# Editing a nanobody against a DUF6275 family protein

The target is a DUF6275 family protein from *Levilactobacillus*.

Target sequence: MDSENFINLCRQNLVDLCNRKMDSIGGKADFKGSDFYVVWSSKTLQNNKAMMSTDVVAGLYFELTYSGDTKSMYVDVYERRENVCFKE

Starting nanobody, numbered sequentially along the chain: QVQLVETGGGLVQAGGSLRLSCATSGFTFSMKTMGWYRQAPGKERELVASISDRGKTNYADSVKGRFTISRDNAKNTISLEMNSLKPDDTAVYYCNIIRLFTEPPDNWGQGTQVTVSS

Predicted complex (target, then binder):
Amino acid sequence: MDSENFINLCRQNLVDLCNRKMDSIGGKADFKGSDFYVVWSSKTLQNNKAMMSTDVVAGLYFELTYSGDTKSMYVDVYERRENVCFKE
Amino acid sequence: QVQLVETGGGLVQAGGSLRLSCATSGFTFSMKTMGWYRQAPGKERELVASISDRGKTNYADSVKGRFTISRDNAKNTISLEMNSLKPDDTAVYYCNIIRLFTEPPDNWGQGTQVTVSS
Repeated sequence: MDSENFINLCRQNLVDLCNRKMDSIGGKADFKGSDFYVVWSSKTLQNNKAMMSTDVVAGLYFELTYSGDTKSMYVDVYERRENVCFKE
Repeated sequence: QVQLVETGGGLVQAGGSLRLSCATSGFTFSMKTMGWYRQAPGKERELVASISDRGKTNYADSVKGRFTISRDNAKNTISLEMNSLKPDDTAVYYCNIIRLFTEPPDNWGQGTQVTVSS
């Protein structure tokens, strides 16, 4: 999949996923594609992959992998558990 | 253990104002998106305002322009300034951590009652 179509699909899938989750906690289902930004992306011969995040809810990261063979998007959801500061 | 203590509720006339406060402990406050919820009798609890760890705010349409959420990371508190109150705002107000992808929060405080008379 070309990179522009891949990122657009990522945004669509994250909007759908996060709005369903927001509804489940009694919130307004108001995520938009523009709420998600690319942290990094890569393309190999057969796979597209990106890490995306949002400023709407703290500490969430989404690793999205598209498989052209199955026309499937896989989303791994990560939540920041700790923030530790080491001073010199 | 997570503790959430809501204060500042009361009885006000329509068009009036209140400021709610939420004291928190037992978690890393600065890393969390926090929210104010409300629950009227016979209705489901709804999220009315949220504020991210970076200070980004979001509001339910029913309160946008009238309510302002804020946070103070030094005191581990969030606040809700409520202006132009309407009878429909009558509810018990709760604060909590916003969690989309883990178990729903089960650490609710007692809440604070807001009653808006006409």

Every structure and outcome here is a computed prediction, not a laboratory measurement.

## Round 1: Leu100→Phe

Leu100→Phe comes out far behind the starting design in the prediction. The original leucine, in the binder's CDR3 loop, rests against target residues Lys21, Met22, Ile25, Phe31 and Val57. With phenylalanine, the binder cannot be placed reliably, so no new contacts explain the drop. The starting design remains the baseline.

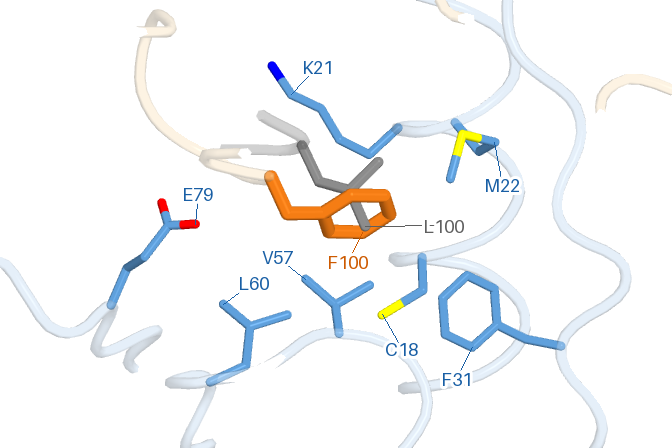
Leu100→Phe near target Cys18, Lys21, Met22 and Phe31, with the old side chain gray, the new one orange and target residues blue. Here and below, any dashes link polar atoms that lie close in one sampled model; only those that persist from model to model count as bonds in the text.

## Round 2: Thr102→Ser

Thr102→Ser leaves predicted binding about the same. This CDR3 threonine only grazes the target's Glu79, whereas serine hydrogen-bonds to it. The bond may simply replace one made with water, for little net gain. The edit is not kept.

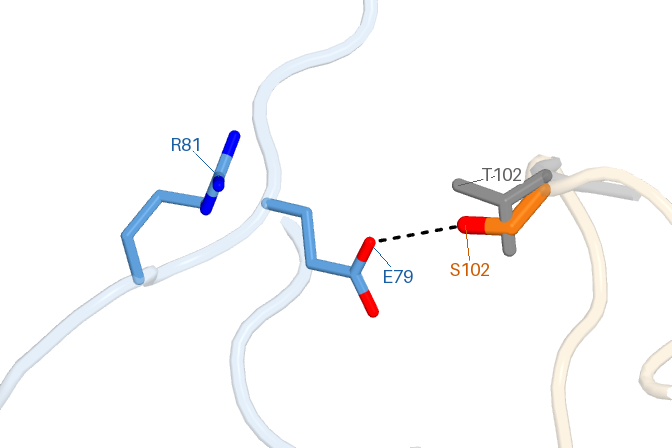
Thr102→Ser beside target Glu79 and Arg81.

## Round 3: Lys32→Glu + Asn58→Leu + Thr102→Ser

Together, Lys32→Glu + Asn58→Leu + Thr102→Ser are predicted to strengthen binding, and all three enter the baseline.

In CDR1, Lys32 only brushes the target's Ala58; reversing its charge gives a salt bridge to target Arg80. In CDR2, Asn58 hardly reaches target Val56, while leucine settles against both Val56 and Asp30. Ser102 hydrogen-bonds to target Glu79 through backbone and side chain. Other contacts shift too: binder Arg99 now leans on Glu79, while binder Met31 and Thr33 lose some packing. This round alone cannot divide the credit.

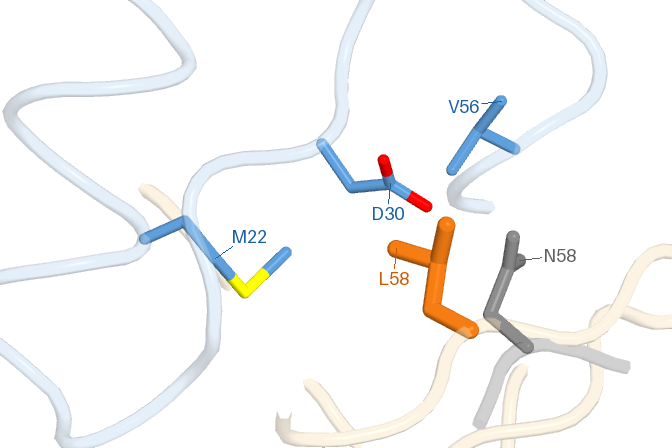
Asn58→Leu with target Met22, Asp30 and Val56.

## Round 4: Ser52→Leu

Ser52→Leu is expected to hurt. The small CDR2 serine touches target Val56 and hydrogen-bonds to the backbone of target Asp55. Leucine spreads across the target from Asp55 to Ala58 but lacks the hydroxyl for that bond, and the wider contact apparently does not compensate. Serine stays.

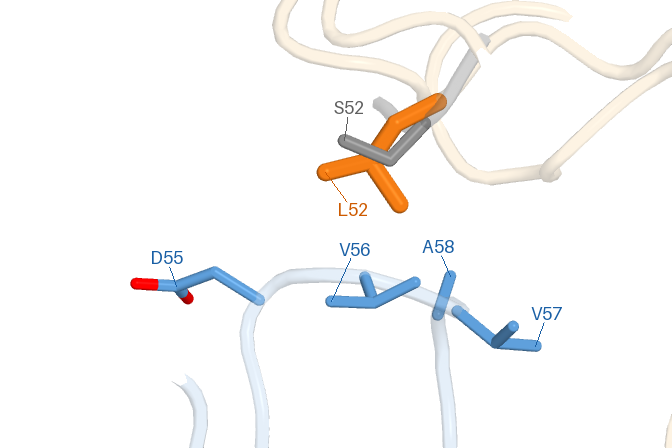
Ser52→Leu alongside target Asp55, Val56, Val57 and Ala58.

## Round 5: Leu100→Phe

On the current baseline, Leu100→Phe comes out ahead in the prediction and is kept. Leucine here contacts target Cys18, Lys21, Met22, Phe31 and Leu60, with a backbone hydrogen bond to Glu79. Phenylalanine retains all of these and also reaches target Val57. Framework residue Asp61 gains a backbone hydrogen bond with target Gly26.

The larger ring plausibly fills this mostly hydrophobic patch better. Since the same edit falls far behind in round 1, the round 3 edits may have seated the loop so that it fits. An edit's effect can depend on the surrounding sequence.

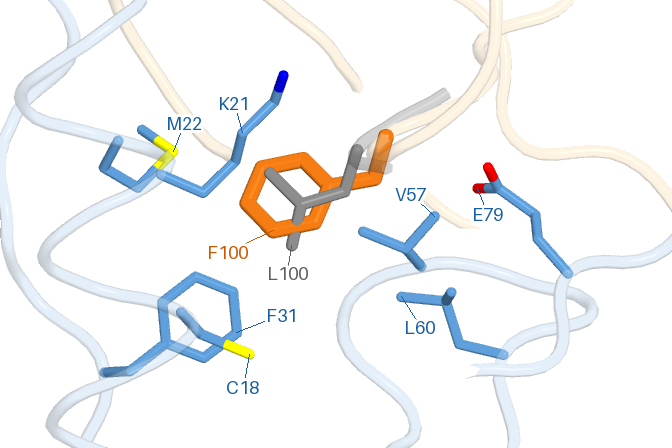
Leu100→Phe among target Cys18, Lys21, Met22, Phe31, Val57, Leu60 and Glu79.

## Round 6: Ser52→Thr + Phe100→His + Phe101→Trp

Predicted binding weakens sharply with Ser52→Thr + Phe100→His + Phe101→Trp, and the set is dropped. In the baseline, Phe101 lies against target Leu17, Lys21, Leu60, Phe62 and Val77, next to Phe100's patch. The variant has no dependable binding position. Histidine may be too polar, tryptophan too large, or branched threonine awkward beside target Asp55, but their effects cannot be separated.

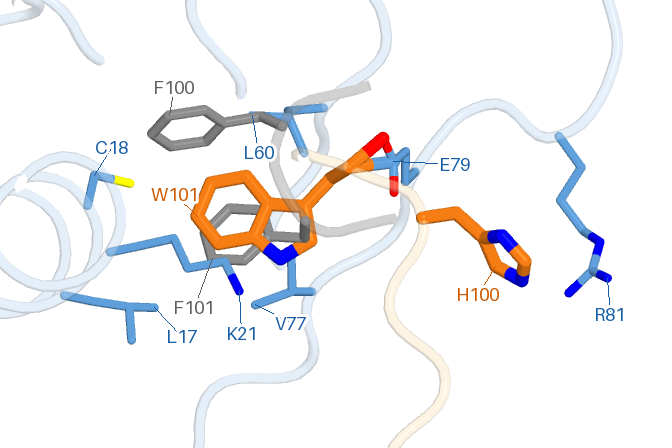
Phe101→Trp and Phe100→His near target Leu17, Cys18, Lys21, Leu60 and Val77.

## Round 7: Met31→Gln

Met31→Gln comes out level in the prediction. Either CDR1 residue touches target Asn83 and hydrogen-bonds to target Arg80 through its own backbone, which may be why the side chain swap matters little. Binder Phe100 picks up target Ile25 without evident benefit. Methionine stays.

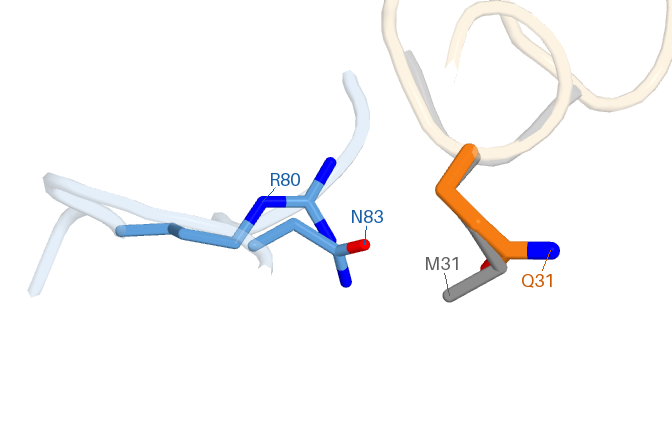
Met31→Gln next to target Arg80 and Asn83.

## Round 8: Tyr59→His

Tyr59→His is expected to make little difference and is not adopted. This CDR2 position pairs with target Lys28 through a backbone-to-backbone hydrogen bond, which histidine preserves.

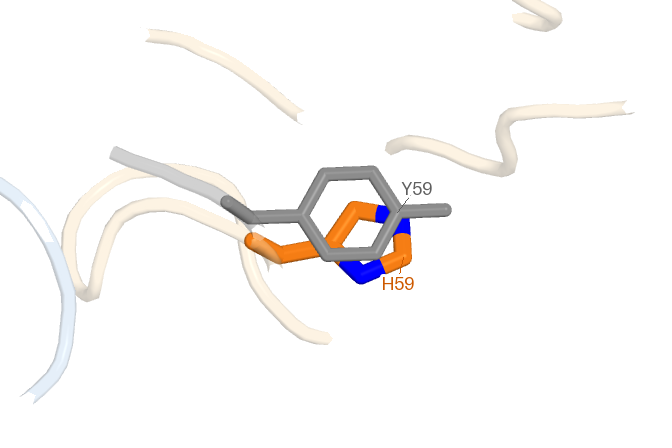
Tyr59→His, with no target residue near enough to be drawn.

## Round 9: Arg54→Trp + Tyr59→Phe + Arg99→Leu

The prediction puts Arg54→Trp + Tyr59→Phe + Arg99→Leu far behind, so the baseline stands. In CDR2, Trp54 still touches target Asp55 and Phe59 still pairs with target Lys28. In CDR3, Leu99 stays against target Glu79 but loses arginine's hydrogen bonds to the backbone of target Arg80 and Arg81.

Those bonds may be worth more than relieving the like-charge encounter with Arg80, or than a new salt bridge from binder Lys56 to target Asp35. Still, the other two edits could share the blame.

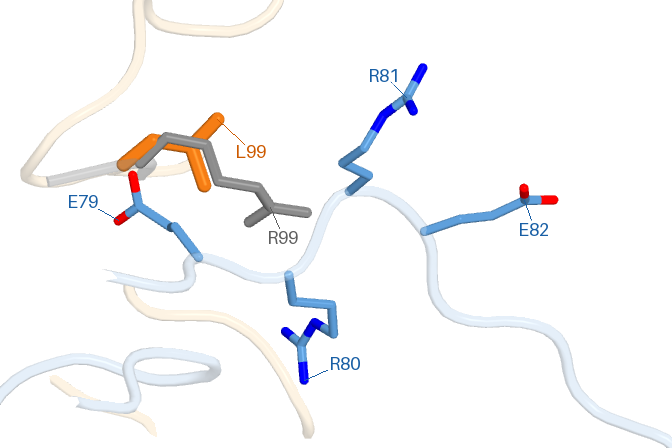
Arg99→Leu beside target Glu79, Arg80, Arg81 and Glu82.

## Round 10: Leu58→Asn

Leu58→Asn, a return to the starting residue, is predicted to weaken binding. Leucine now nestles against target Met22, Phe31 and Val56. Asparagine keeps only Met22 of these, while hydrogen-bonding to target Asp30 and the Lys28 backbone. Binder Tyr59 and Asp61 also lose their backbone bonds to the target.

This isolates one of round 3's edits and suggests that hydrophobic packing serves better here than polar contacts. Leucine stays.

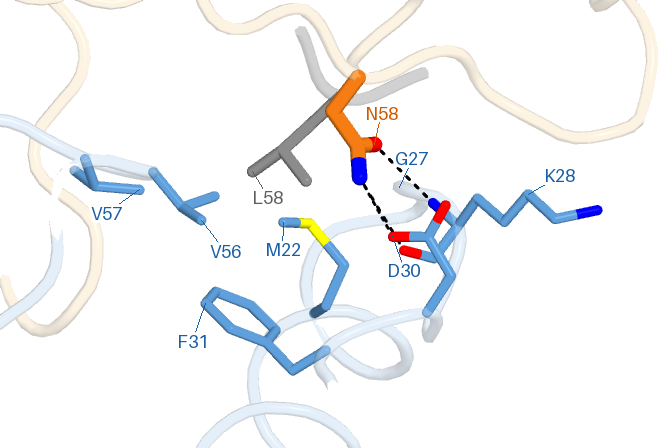
Leu58→Asn among target Met22, Lys28, Asp30, Phe31 and Val56.

## Round 11: Thr33→His

Thr33→His is expected to hurt badly and is discarded. Histidine keeps this CDR1 position's hydrogen bond to the backbone of target Ala58 and adds packing against Val57 and Ala58. However, binder Arg54 and Lys56 both lose contact with target Asp55, so the bulkier ring may push CDR2 away.

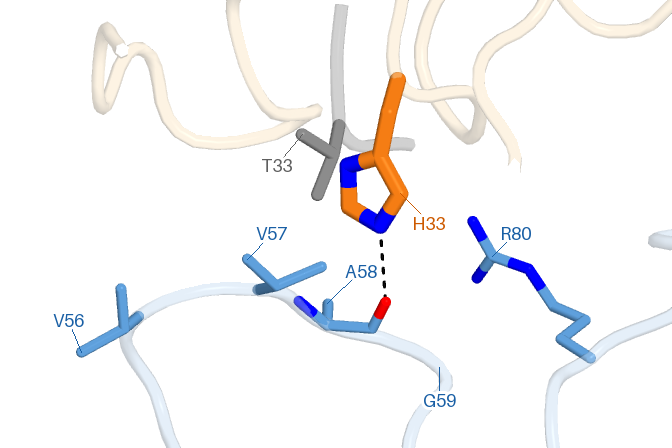
Thr33→His with target Val56, Val57, Ala58, Gly59 and Arg80.

## Round 12: Ile98→Leu

With Ile98→Leu, the design comes out ahead in the prediction and becomes the baseline. Isoleucine at this CDR3 position has no consistent contact with the target, while leucine meets target Val57. The two are the same size, so moving the branch farther from the backbone probably brings a methyl group within reach.

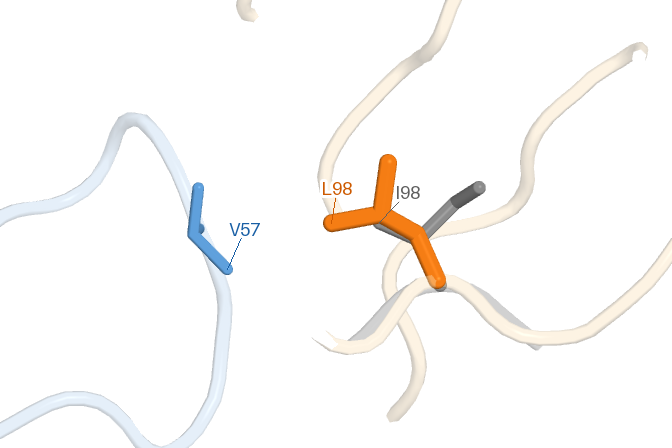
Ile98→Leu beside target Val57.

## Round 13: Thr28→Arg + Tyr59→Gln + Phe101→Leu

Thr28→Arg + Tyr59→Gln + Phe101→Leu is predicted to weaken binding greatly, and none is kept. In CDR1, Arg28 turns a glancing contact with target Asn83 into a hydrogen bond, but Gln59 loses the backbone pairing with target Lys28. Leu101 touches target Val77 and Glu79 while giving up Leu17, Cys18, Lys21, Leu60 and Phe62. Underfilling that pocket is a likely cause, though it is not tested alone.

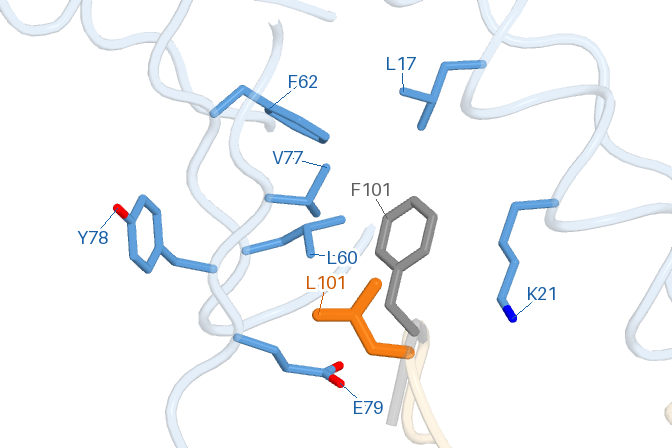
Phe101→Leu near target Leu17, Lys21, Leu60, Phe62, Val77 and Glu79.

## Round 14: Glu32→Gln + Phe100→Glu + Ser102→Tyr

Glu32→Gln + Phe100→Glu + Ser102→Tyr lands far behind in the prediction and is set aside. The binder's placement becomes uncertain, leaving only chemical inference. Glutamine removes the charge that pairs with target Arg80, glutamate brings a charge to a greasy patch, and tyrosine adds bulk where serine bonds to target Glu79. Any of these could contribute.

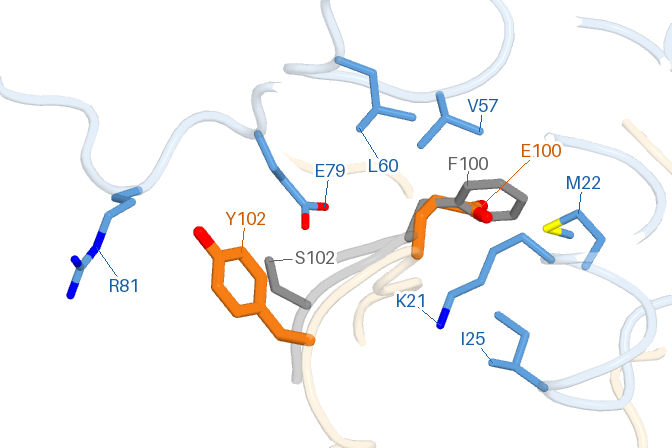
Phe100→Glu and Ser102→Tyr with target Lys21, Met22, Val57, Leu60 and Glu79.

## Round 15: Thr33→Pro

A large drop in predicted binding follows Thr33→Pro. Proline cannot donate a hydrogen bond, and it merely skims target Ala58 and Arg80 where threonine bonds to the Ala58 backbone. Binder Ser52 and Tyr59 lose their hydrogen bonds too, suggesting that the disturbance spreads into CDR2. Threonine stays.

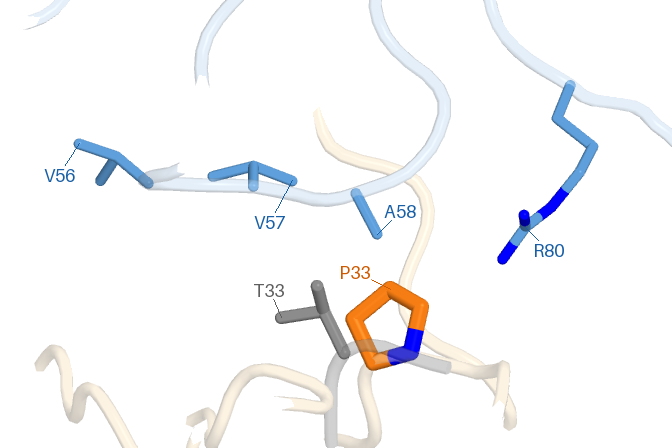
Thr33→Pro alongside target Val56, Val57, Ala58 and Arg80.

## Round 16: Leu58→Pro

Leu58→Pro is expected to hurt severely, leaving the baseline unchanged. Proline keeps contact with target Met22 but loses Phe31 and Val56. The backbone bonds from binder Tyr59 and Asp61 also vanish, as they do with asparagine. Leucine's packing may hold this stretch against the target, and proline's rigid ring may distort it further.

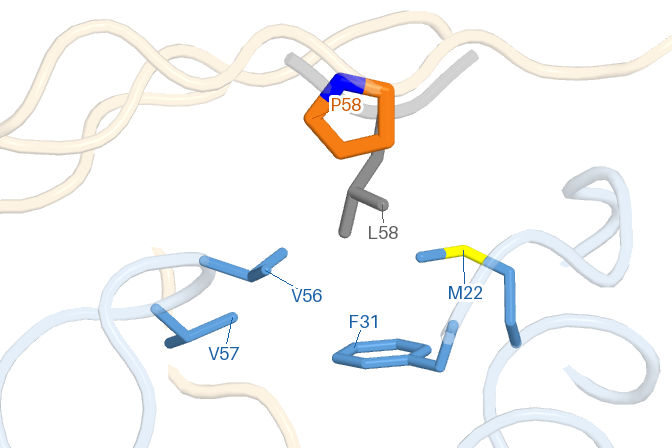
Leu58→Pro near target Met22, Phe31, Val56 and Val57.

## The final design

The best design is the baseline from round 12, carrying Lys32→Glu + Asn58→Leu + Ile98→Leu + Leu100→Phe + Thr102→Ser. It comes out far ahead of the start in the prediction, with a confidently modelled interface.

Final sequence: QVQLVETGGGLVQAGGSLRLSCATSGFTFSMETMGWYRQAPGKERELVASISDRGKTLYADSVKGRFTISRDNAKNTISLEMNSLKPDDTAVYYCNILRFFSEPPDNWGQGTQVTVSS

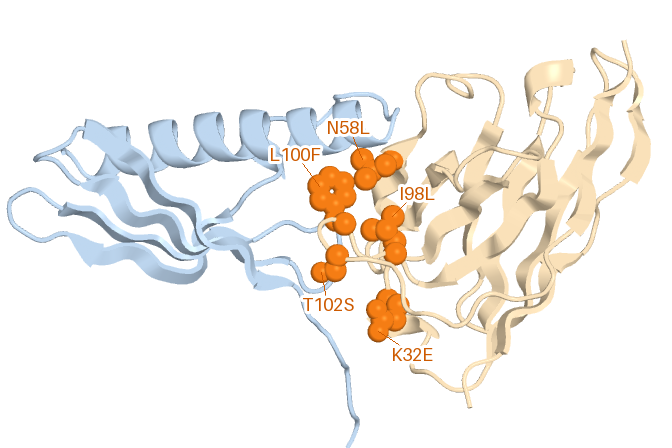
The final complex, with the target pale blue, the binder pale orange and side chains that differ from the start as orange spheres.

## What this target wants from a binder

The predictions favor a hydrophobic core built around CDR3. Binder Phe100 and Phe101 cover the surface between the target's helix (Leu17 to Met22) and its strand residues Leu60, Phe62 and Val77, though Phe100 is favored only after the round 3 edits. Binder Leu58 and Leu98 extend that core over target Val56 and Val57.

Around it, they favor small hydroxyl side chains at binder positions 33 and 52, bonding to the target's backbone. The best design also pairs Glu32 with target Arg80 and sets Arg99 and Ser102 along target Glu79 to Arg81, although none of the three is shown to help alone. Binder positions 31 and 59 bond through their backbones and tolerate glutamine and histidine, respectively.

The predictions argue against extra bulk at 33 or 52, proline at 33 or 58, and asparagine at 58. Less directly, since the evidence comes from combined edits, they disfavor polar residues at 100, resizing Phe101 and removing Arg99's hydrogen bonds.